# Side-chain swaps in a nanobody against a bacterial monooxygenase

## The starting interface

The starting design is a 124-residue nanobody modelled against a bacterial antibiotic biosynthesis monooxygenase, where it lies across helices and neighbouring strands. All structures and outcomes here are computed predictions, and none has been checked by experiment.

Target: MGATDPVVVLAHWHTTDDALDTVLAQIAALRPQSLAEPGCLDYQAFQSVLDPTHLVLVEHYRDAAALDEHLASPHYQELVMGRVRPLLTDRQVELLAPAPTS

Starting design: EVQLVESGGGVVQPGRSLRLSCAASGFTSGFFVSHWVRQAPGKGLEWIGNILLAGTTFYNPSLKSLVTISRDDSTNTLYLQMNSLRAEDTAIYYCAKSDDPVPSSSSLKYFDYWGKGTLVTVSS

Folding the sequences together gives this model.
């Protein structure tokens, strides 16, 4: 893996009906703070049509160092680790890179 | 074929230091976060810490003062430095890799690859 390659995060968050509004509020707070990071290029959140308690985040970071900075940030630690993670019933995360160009 | 091979274990006196190594091979694509985990005799798995994609480290708060995780990207080798070892540090030490970028001691089920472990015995 190249240290300077862009990184895309696909995060699947599964929560409950009772916790959904709280999780959505954390995402609403997370997005502007994440976009304020120099290396966060995009931060989008989506809700599954078939299951409103299944959320998907698509995040773009300039490189691996930018993702490290996001994960170490106060807003990630407070909002994701501290508030969201206890409300999730399950999560899956995939890290993706763009295909090599010719 | 992917492999993780720990080394550096053995018998060590209390108060001494020890550095464990984990040689990784076969990880040719994808993004993986490296972790150290240990299991003392008769106990469950205890997450020690990890090192993220660009080198940021997170540690189990109960072990933070005793351990340092580092790596050498040129040799695909992960290290665990342990200091001031005590009898309770006797354990099998494992390295593990996950495509989950976030550290979590409660989510060991998401570690995709595990080494076979190296035994550290702290004995006078």
């Amino acid at each position: 893996m190249g240290a300077t390659d862009p990184v895309v995060v696909l995060a699947h968050w599964h929560t409950t009906d009772d916790a959904l509004d709280t999780v959505l509020a954390q995402i609403a707070a997370l997005r502007p703070q994440s976009l304020a990071e120099p290396g966060c290029l995009d931060y989008q959140a989506f809700q599954s049509v078939l299951d409103p308690t299944h959320l998907v985040l698509v995040e773009h970071y300039r490189d691996a160092a930018a993702l490290d900075e996001h994960l170490a940030s106060p807003h990630y630690q407070e909002l994701v680790m501290g508030r969201v993670r206890p409300l999730l019933t399950d999560r899956q995360v995939e890290l993706l890179a763009p295909a090599p160009t010719s | 074929e992917v492999q993780l091979v720990e080394s550096g274990g053995g018998v060590v006196q209390p108060g001494r230091s020890l550095r464990l190594s984990c040689a990784a091979s076969g990880f040719t694509s994808g993004f993986f976060v490296s972790h150290w985990v240990r299991q003392a005799p008769g106990k469950g798995l205890e997450w020690i810490g990890n090192i993220l994609l660009a080198g940021t480290t997170f540690y189990n708060p109960s072990l933070k003062s005793l351990v340092t995780i580092s790596r050498d990207d040129s040799t695909n080798t992960l290290y665990l430095q342990m200091n001031s070892l005590r009898a309770e540090d006797t354990a099998i030490y494992y390295c593990a890799k996950s495509d989950d970028p976030v550290p979590s001691s409660s989510s060991l089920k998401y570690f995709d690859y595990w080494g076979k472990g190296t035994l550290v015995t702290v004995s006078s």

Numbering is sequential along each chain and follows no antibody scheme. In the binder's CDR2, the backbone from Leu53 to Thr56 hydrogen-bonds to Asp68 on a target helix, as does the Thr56 side chain. Around these bonds, binder Leu52, Leu53, Ala54 and Phe58 cover target Ala64, Ala65, Leu71 and Ala72. In CDR1, Phe31 rests on target Met1, Leu95 and Leu96. In CDR3, Asp100 forms a salt bridge with target Arg91, Pro101 lies on target Val93 and Leu95, and Val102 meets target Tyr76, Met81 and Arg91.

## The Asp68 helix and the surface around Arg91

Taken together, F32Q, T56S and L108K appear to disfavor binding in the model, and the starting design remains the running best. Binder Ser56 keeps a side-chain hydrogen bond to target Asp68 but lacks the backbone bond that threonine makes, and the pose shifts. Positions 32 and 108 have no stable contact before or after, although an indirect effect from either is possible.

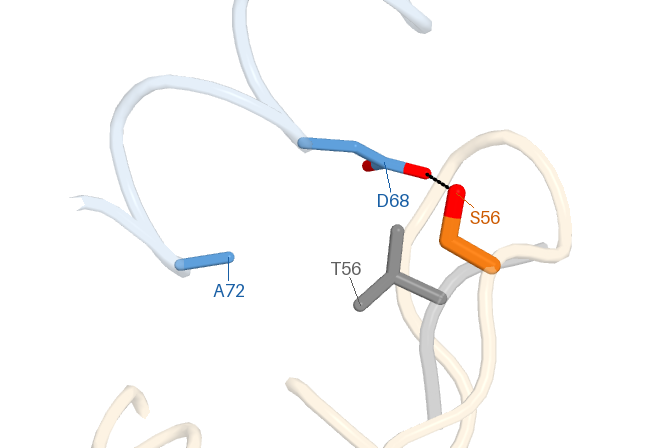
T56S beside target Asp68 and Ala72, with the old side chain in gray, the new one in orange and target residues in blue. Throughout, dashed lines are the polar contacts of just the one model drawn; some don't hold up in repeat predictions, and the text doesn't count them.

Against the running best, D100S likely wins on predicted binding, and it is carried forward. Serine gives up the salt bridge to target Arg91 and sits against Met81. In the shifted pose, binder Leu52 leaves target Leu71, while Phe31 reaches target Leu71 and Val93 and forms a main-chain hydrogen bond with the latter. The benefit may come from this reseating as much as from serine itself.

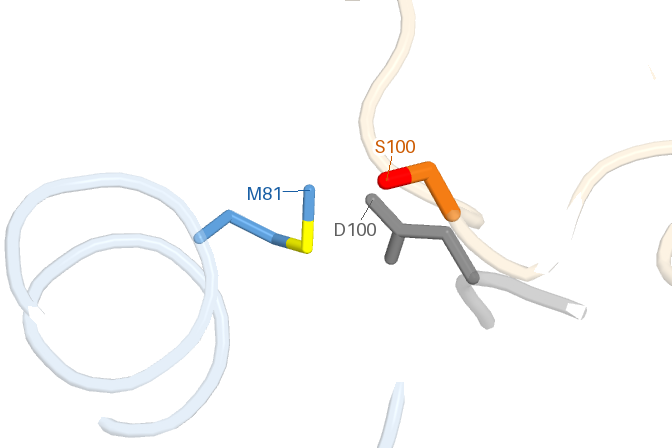
D100S near target Met81, with the earlier binder superimposed on the new pose.

Assessed with F32L, D99T and S100D, the binder is predicted to underperform the running best. In the running best, binder Asp99 pairs with target Arg85 and makes a backbone hydrogen bond to Arg91, whereas Thr99 only rests on target Val93. Asp100 regains its bridge to Arg91, and Leu32 stays off the interface. Losing the Asp99 interactions is a plausible cost, but this mutant does not isolate it.

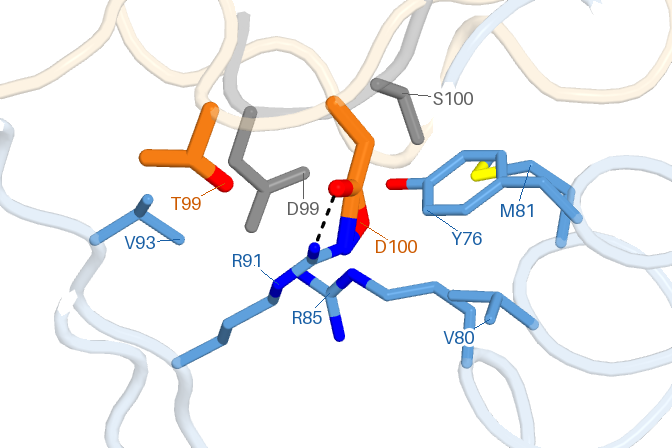
D99T and S100D among target Met81, Arg85, Arg91 and Val93.

Due to L52F, the modelled interaction is severely undermined. The ring keeps leucine's contact with target Asp68 and adds Leu71, but binder Phe31 loses its hold on target Val93, and binder Asp99 loses its bridge to Arg85. A bulkier side chain here seems to gain local contact at the expense of the fit elsewhere.

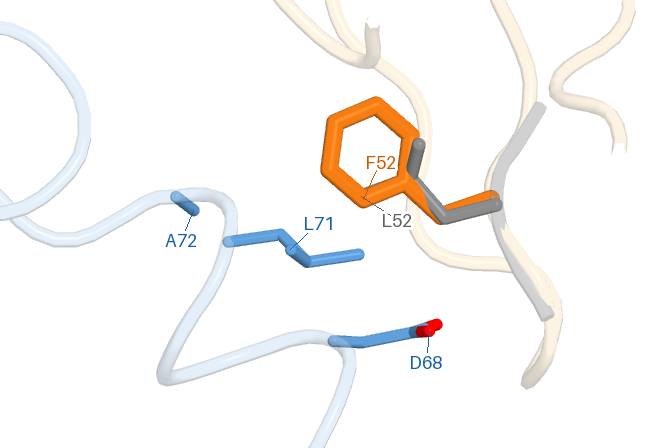
L52F beside target Asp68, Leu71 and Ala72.

## The Val93 strand and adjoining helices

Incorporating F31T is expected to reduce affinity sharply. Binder Phe31 spans target Leu71, Val93 and Leu95, a nonpolar patch shared by helix and strand. The mutant cannot be placed reliably on the target, so its contacts are unknown. Threonine is probably too short and polar to cover this patch.

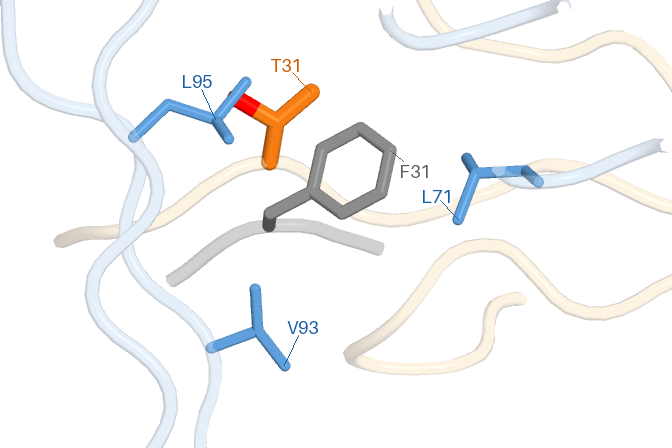
F31T superimposed on the earlier design's pose, with target Leu71, Val93 and Leu95.

The mutant carrying F31Y, F58Y and D99S is predicted to associate about as readily as the running best, which it does not replace. Binder Tyr31 reproduces the phenylalanine's contacts, and Tyr58 still covers target Ala72, suggesting that both sites accept an added hydroxyl. Ser99 retains the backbone bond to target Arg91 without the bridge to Arg85, and binder Gly55 loses its bond to Asp68. Neither lost interaction appears essential in this combination.

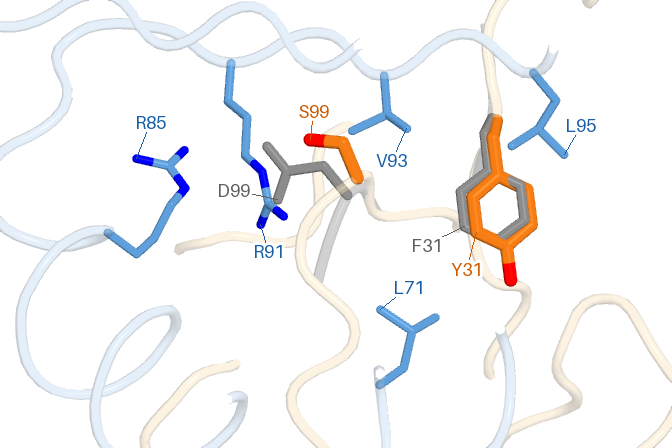
F31Y and D99S with target Leu71, Arg85, Arg91, Val93 and Leu95.

Taken together, L52K, L53N and S100L appear to disfavor binding strongly in the model. In the running best, binder Leu52 lies against target Asp68, Leu53 against Ala64 and Leu95, and Ser100 against Met81. The mutant yields no dependable pose for comparison. Replacing both CDR2 leucines with polar residues may strip away nonpolar cover, though S100L could also contribute.

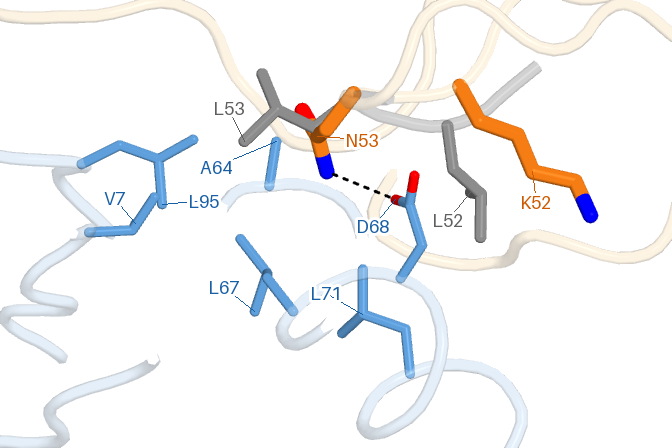
L52K and L53N with target Ala64, Asp68, Leu71 and Leu95.

Against the running best, the combination of S29L, D99N and S100D likely loses on predicted binding by a wide margin. Binder Asn99 exchanges aspartate's contacts with target Arg85 and Arg91 for a hydrogen bond to the Val93 backbone. Asp100 pairs with Arg91, and Leu29 finds no lasting partner. The pose shifts, moving binder Phe31 from target Leu71 and Val93 to Met1. As with Thr99, detaching position 99 from both arginines may be part of the cost.

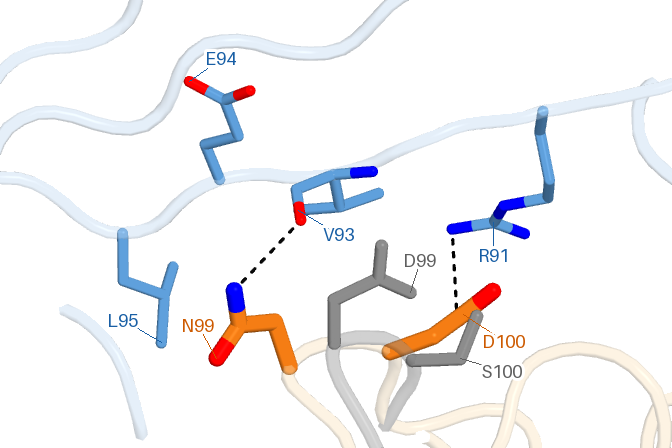
D99N and S100D near target Arg91, Val93, Glu94 and Leu95, with the earlier binder superimposed on the new pose.

Assessed with F31Y, F58Y and S100D, the binder is predicted to perform like the running best, and the swaps are not retained. Tyr31 keeps the main-chain bond to target Val93 and the contact with Leu95, Tyr58 stays on target Ala72, and Asp100 sits against Met81 as serine does. Backbone bonds from binder Gly55 and Asp99 drop out. Tyrosine again seems tolerated, and serine at 100 is evidently not needed in every context.

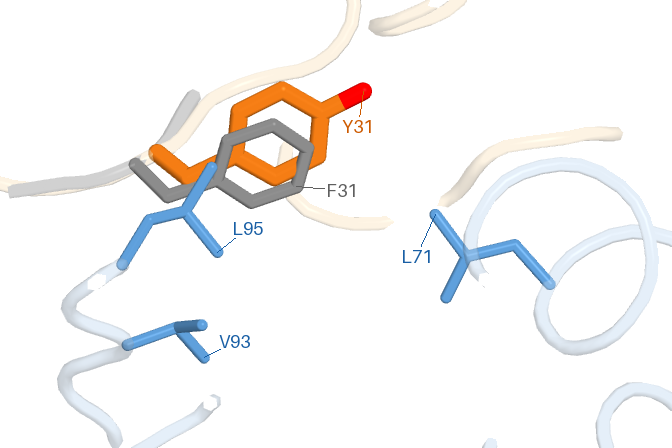
F31Y beside target Leu71, Val93 and Leu95.

## The helical face from Ala64 to Met81

Due to V33I, S100D and V102F, the modelled interaction is reinforced, and this mutant becomes the running best. Binder Val102 contacts target Met81, whereas Phe102 reaches Ala72 and Gln77. Ile33 grazes target Leu71, where valine has no stable contact, and Asp100 stays on Met81. Backbone bonds from binder Gly55 and Asp99 are lost, as is the contact of Tyr110 with target Arg85. Added nonpolar surface at 33, 102 or both is the likeliest explanation, since S100D simply reverses an earlier favorable swap.

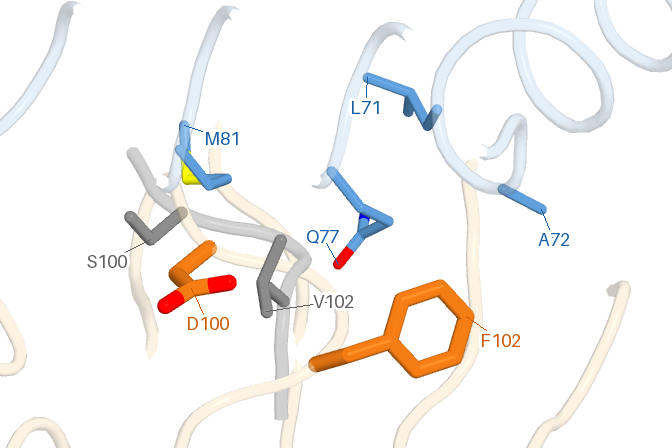
V102F and S100D with target Leu71, Ala72, Gln77 and Met81.

Incorporating L52K is expected to reduce affinity greatly. Although lysine could in principle pair with target Asp68, it only brushes the residue against which leucine sits. The pose shifts, binder Thr56 loses its backbone bond to Asp68, and Phe31 loses target Leu71 and its bond to Val93. With Asp68 already served by the CDR2 backbone, a long charged side chain may have little to add and may disturb the loop.

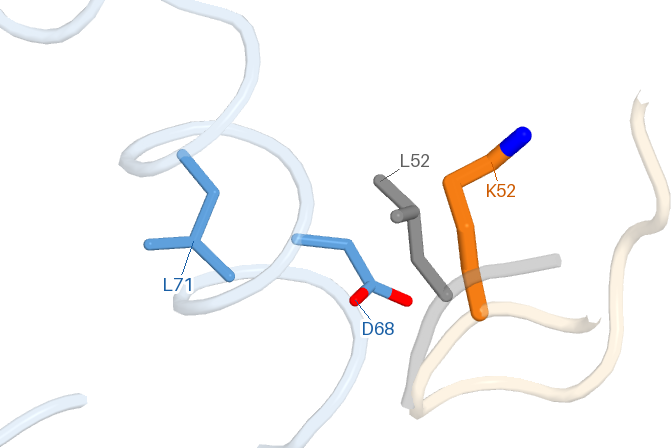
L52K beside target Asp68 and Leu71.

The A54R mutant is predicted to associate far less readily than the running best. Arginine preserves alanine's contacts with target Ala64 and Ala65 and its backbone bond to Asp68, and also leans on Asp68, so local contacts do not explain the drop. The binder does move, separating its Phe31 from target Leu71 and breaking the bridge from its Asp99 to Arg85. A small residue may be needed this close to the helix.

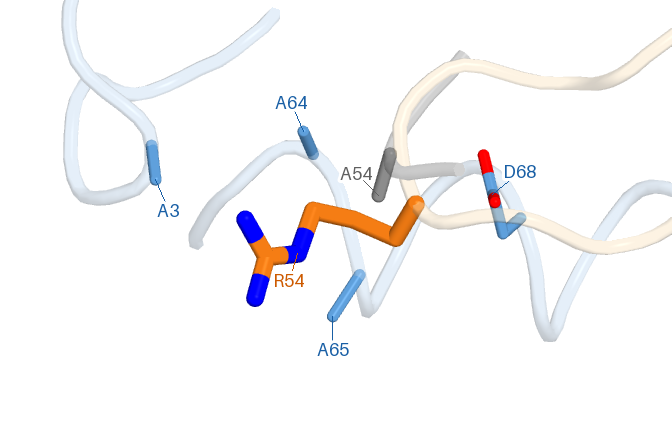
A54R among target Ala3, Ala64, Ala65 and Asp68.

Taken on its own, P101N appears to disfavor binding strongly in the model. Binder Pro101 nestles against target Tyr76 and Met81, while asparagine instead hydrogen-bonds to the backbone of Leu71. Binder Phe102 also leaves target Ala72, although Tyr110 regains Arg85. Proline probably supplies both a nonpolar surface and a backbone restraint that helps position CDR3.

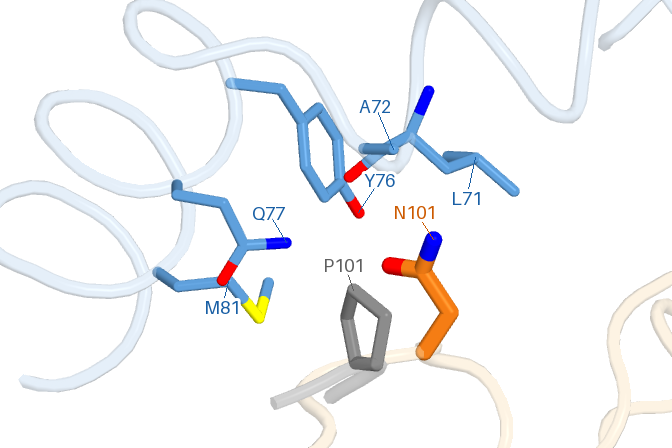
P101N with target Leu71, Ala72, Tyr76, Gln77 and Met81.

## Where CDR1 and CDR3 meet the target

Against the running best, the combination of F31N, D99E and P101L likely loses heavily on predicted binding. Binder Asn31 holds none of the phenylalanine's contacts. Asp99 in the running best bridges target Arg85 and Arg91, but Glu99 only skims Val93 and Glu94. Leu101 meets target Leu71 in place of Tyr76 and Met81. Nonpolar and charged contacts disappear together, so no single swap can be blamed.

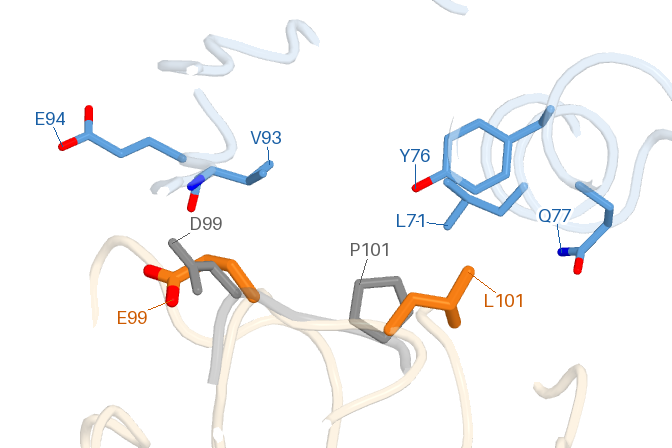
D99E and P101L near target Leu71, Tyr76, Val93 and Glu94, with the earlier binder superimposed on the new pose.

Assessed with F31V, L52Y and D100W, the binder is predicted to fall far short of the running best. Trp100 spreads beyond target Met81 to Val80, Arg85, Leu88 and Arg91, and Tyr52 adds target Leu71 and Ala72. However, Val31 loses Leu71 and the main-chain bond to Val93, and binder Leu53 lifts off target Ala64 and Leu95. The result echoes the single swaps that shrink position 31 or enlarge position 52, and suggests that broader contact need not mean a better fit.

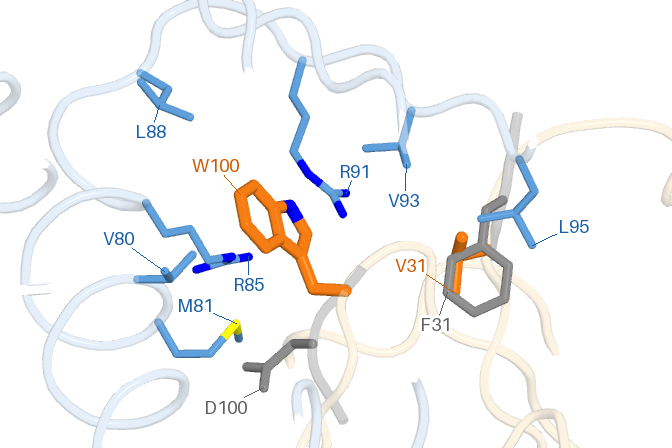
D100W and F31V with target Met81, Arg85, Arg91, Val93 and Leu95.

Due to T56H, D99E and D100L, the modelled interaction is undermined. Binder His56 still hydrogen-bonds to target Asp68 and adds Ala65, but lacks threonine's backbone bond. Glu99 keeps the bridges to both target arginines while losing a backbone bond to Tyr76, and Leu100 makes only glancing contact with Met81 and Arg85. These modest losses may add up, and preserving the salt bridges does not prevent the decline.

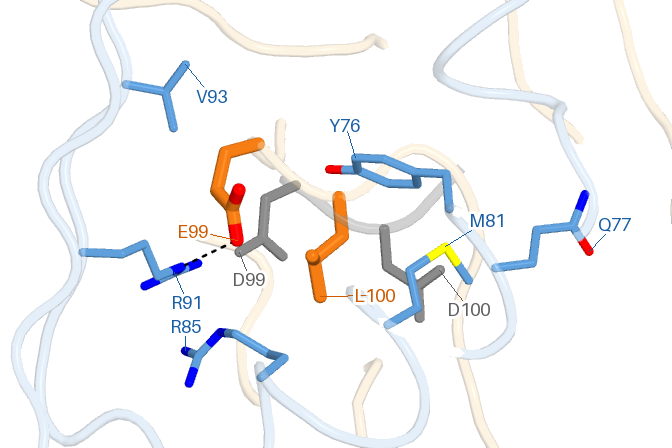
D99E and D100L among target Tyr76, Met81, Arg85 and Arg91.

Incorporating S29T is expected to boost affinity, and the swap is carried forward. Binder Ser29 grazes target Val93 and Glu94, and Thr29 is just as lightly engaged with Met1, so its own contacts do not explain the gain. The pose shifts, and binder Phe31 trades target Leu71 and Val93, including the main-chain bond, for Met1, Val7 and Leu96. The branched side chain may favor a different seating of CDR1.

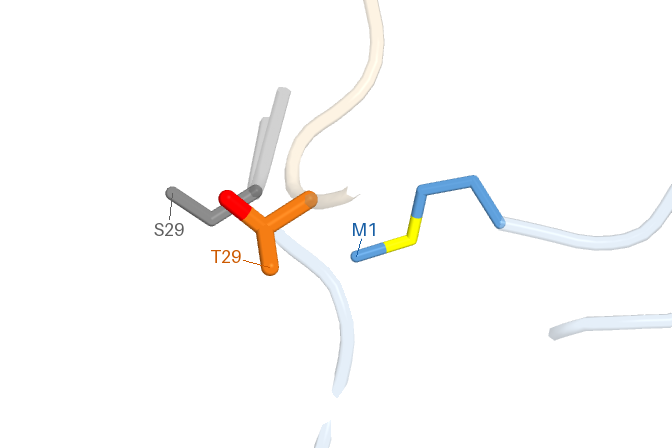
S29T near target Met1, with the earlier binder superimposed on the new pose.

## The whole interface

The best design overall differs from the start by S29T, V33I and V102F, with position 100 back at aspartate. Its predicted binding is far better than that of the start, and its interface is modelled with confidence.

Final design: EVQLVESGGGVVQPGRSLRLSCAASGFTTGFFISHWVRQAPGKGLEWIGNILLAGTTFYNPSLKSLVTISRDDSTNTLYLQMNSLRAEDTAIYYCAKSDDPFPSSSSLKYFDYWGKGTLVTVSS

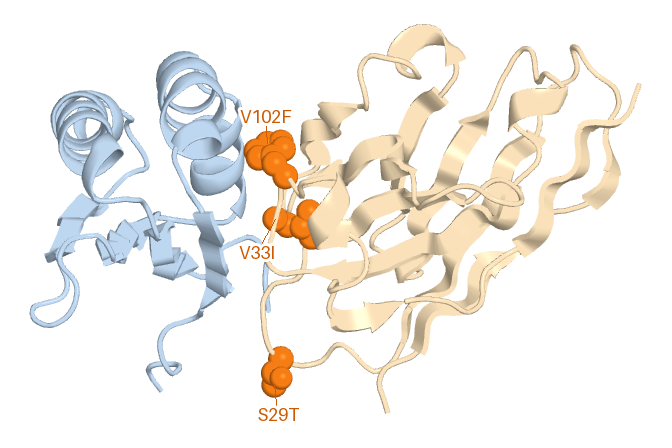
The final complex, with the target in pale blue, the binder in pale orange and the side chains that differ from the start as orange spheres.

The predictions favor a binder that surrounds target Asp68 with hydrogen bonds from CDR2 residues 53 to 56 and covers the adjacent helix with compact nonpolar side chains. Leucine at binder position 52 is preferred to phenylalanine or lysine, and alanine at 54 to arginine, so a positive charge near Asp68 brings no predicted reward. Leu53 and Thr56 seem worth keeping, although they are only swapped in combinations. Position 58 appears to accept phenylalanine or tyrosine over target Ala72.

On the strands, the predictions favor an aromatic ring at binder position 31. Its partners vary with the pose, and in the final design they are target Met1, Val7, Leu95, Leu96 and Ala97. Binder Ile33 joins it on Leu95, and threonine is preferred to serine at 29, apparently through an indirect effect.

In CDR3, the favored arrangement places Pro101 on target Leu71 and Phe102 against target Leu71, Tyr76 and Met81. Binder Asp99 lies along the Val93 strand and Asp100 pairs with target Arg91, but serine can serve at either position in some contexts, and no particular salt bridge seems indispensable. The swaps to avoid, by these predictions, are a small or polar replacement for the ring at 31, added bulk or positive charge at 52 and 54, and loss of the proline at 101.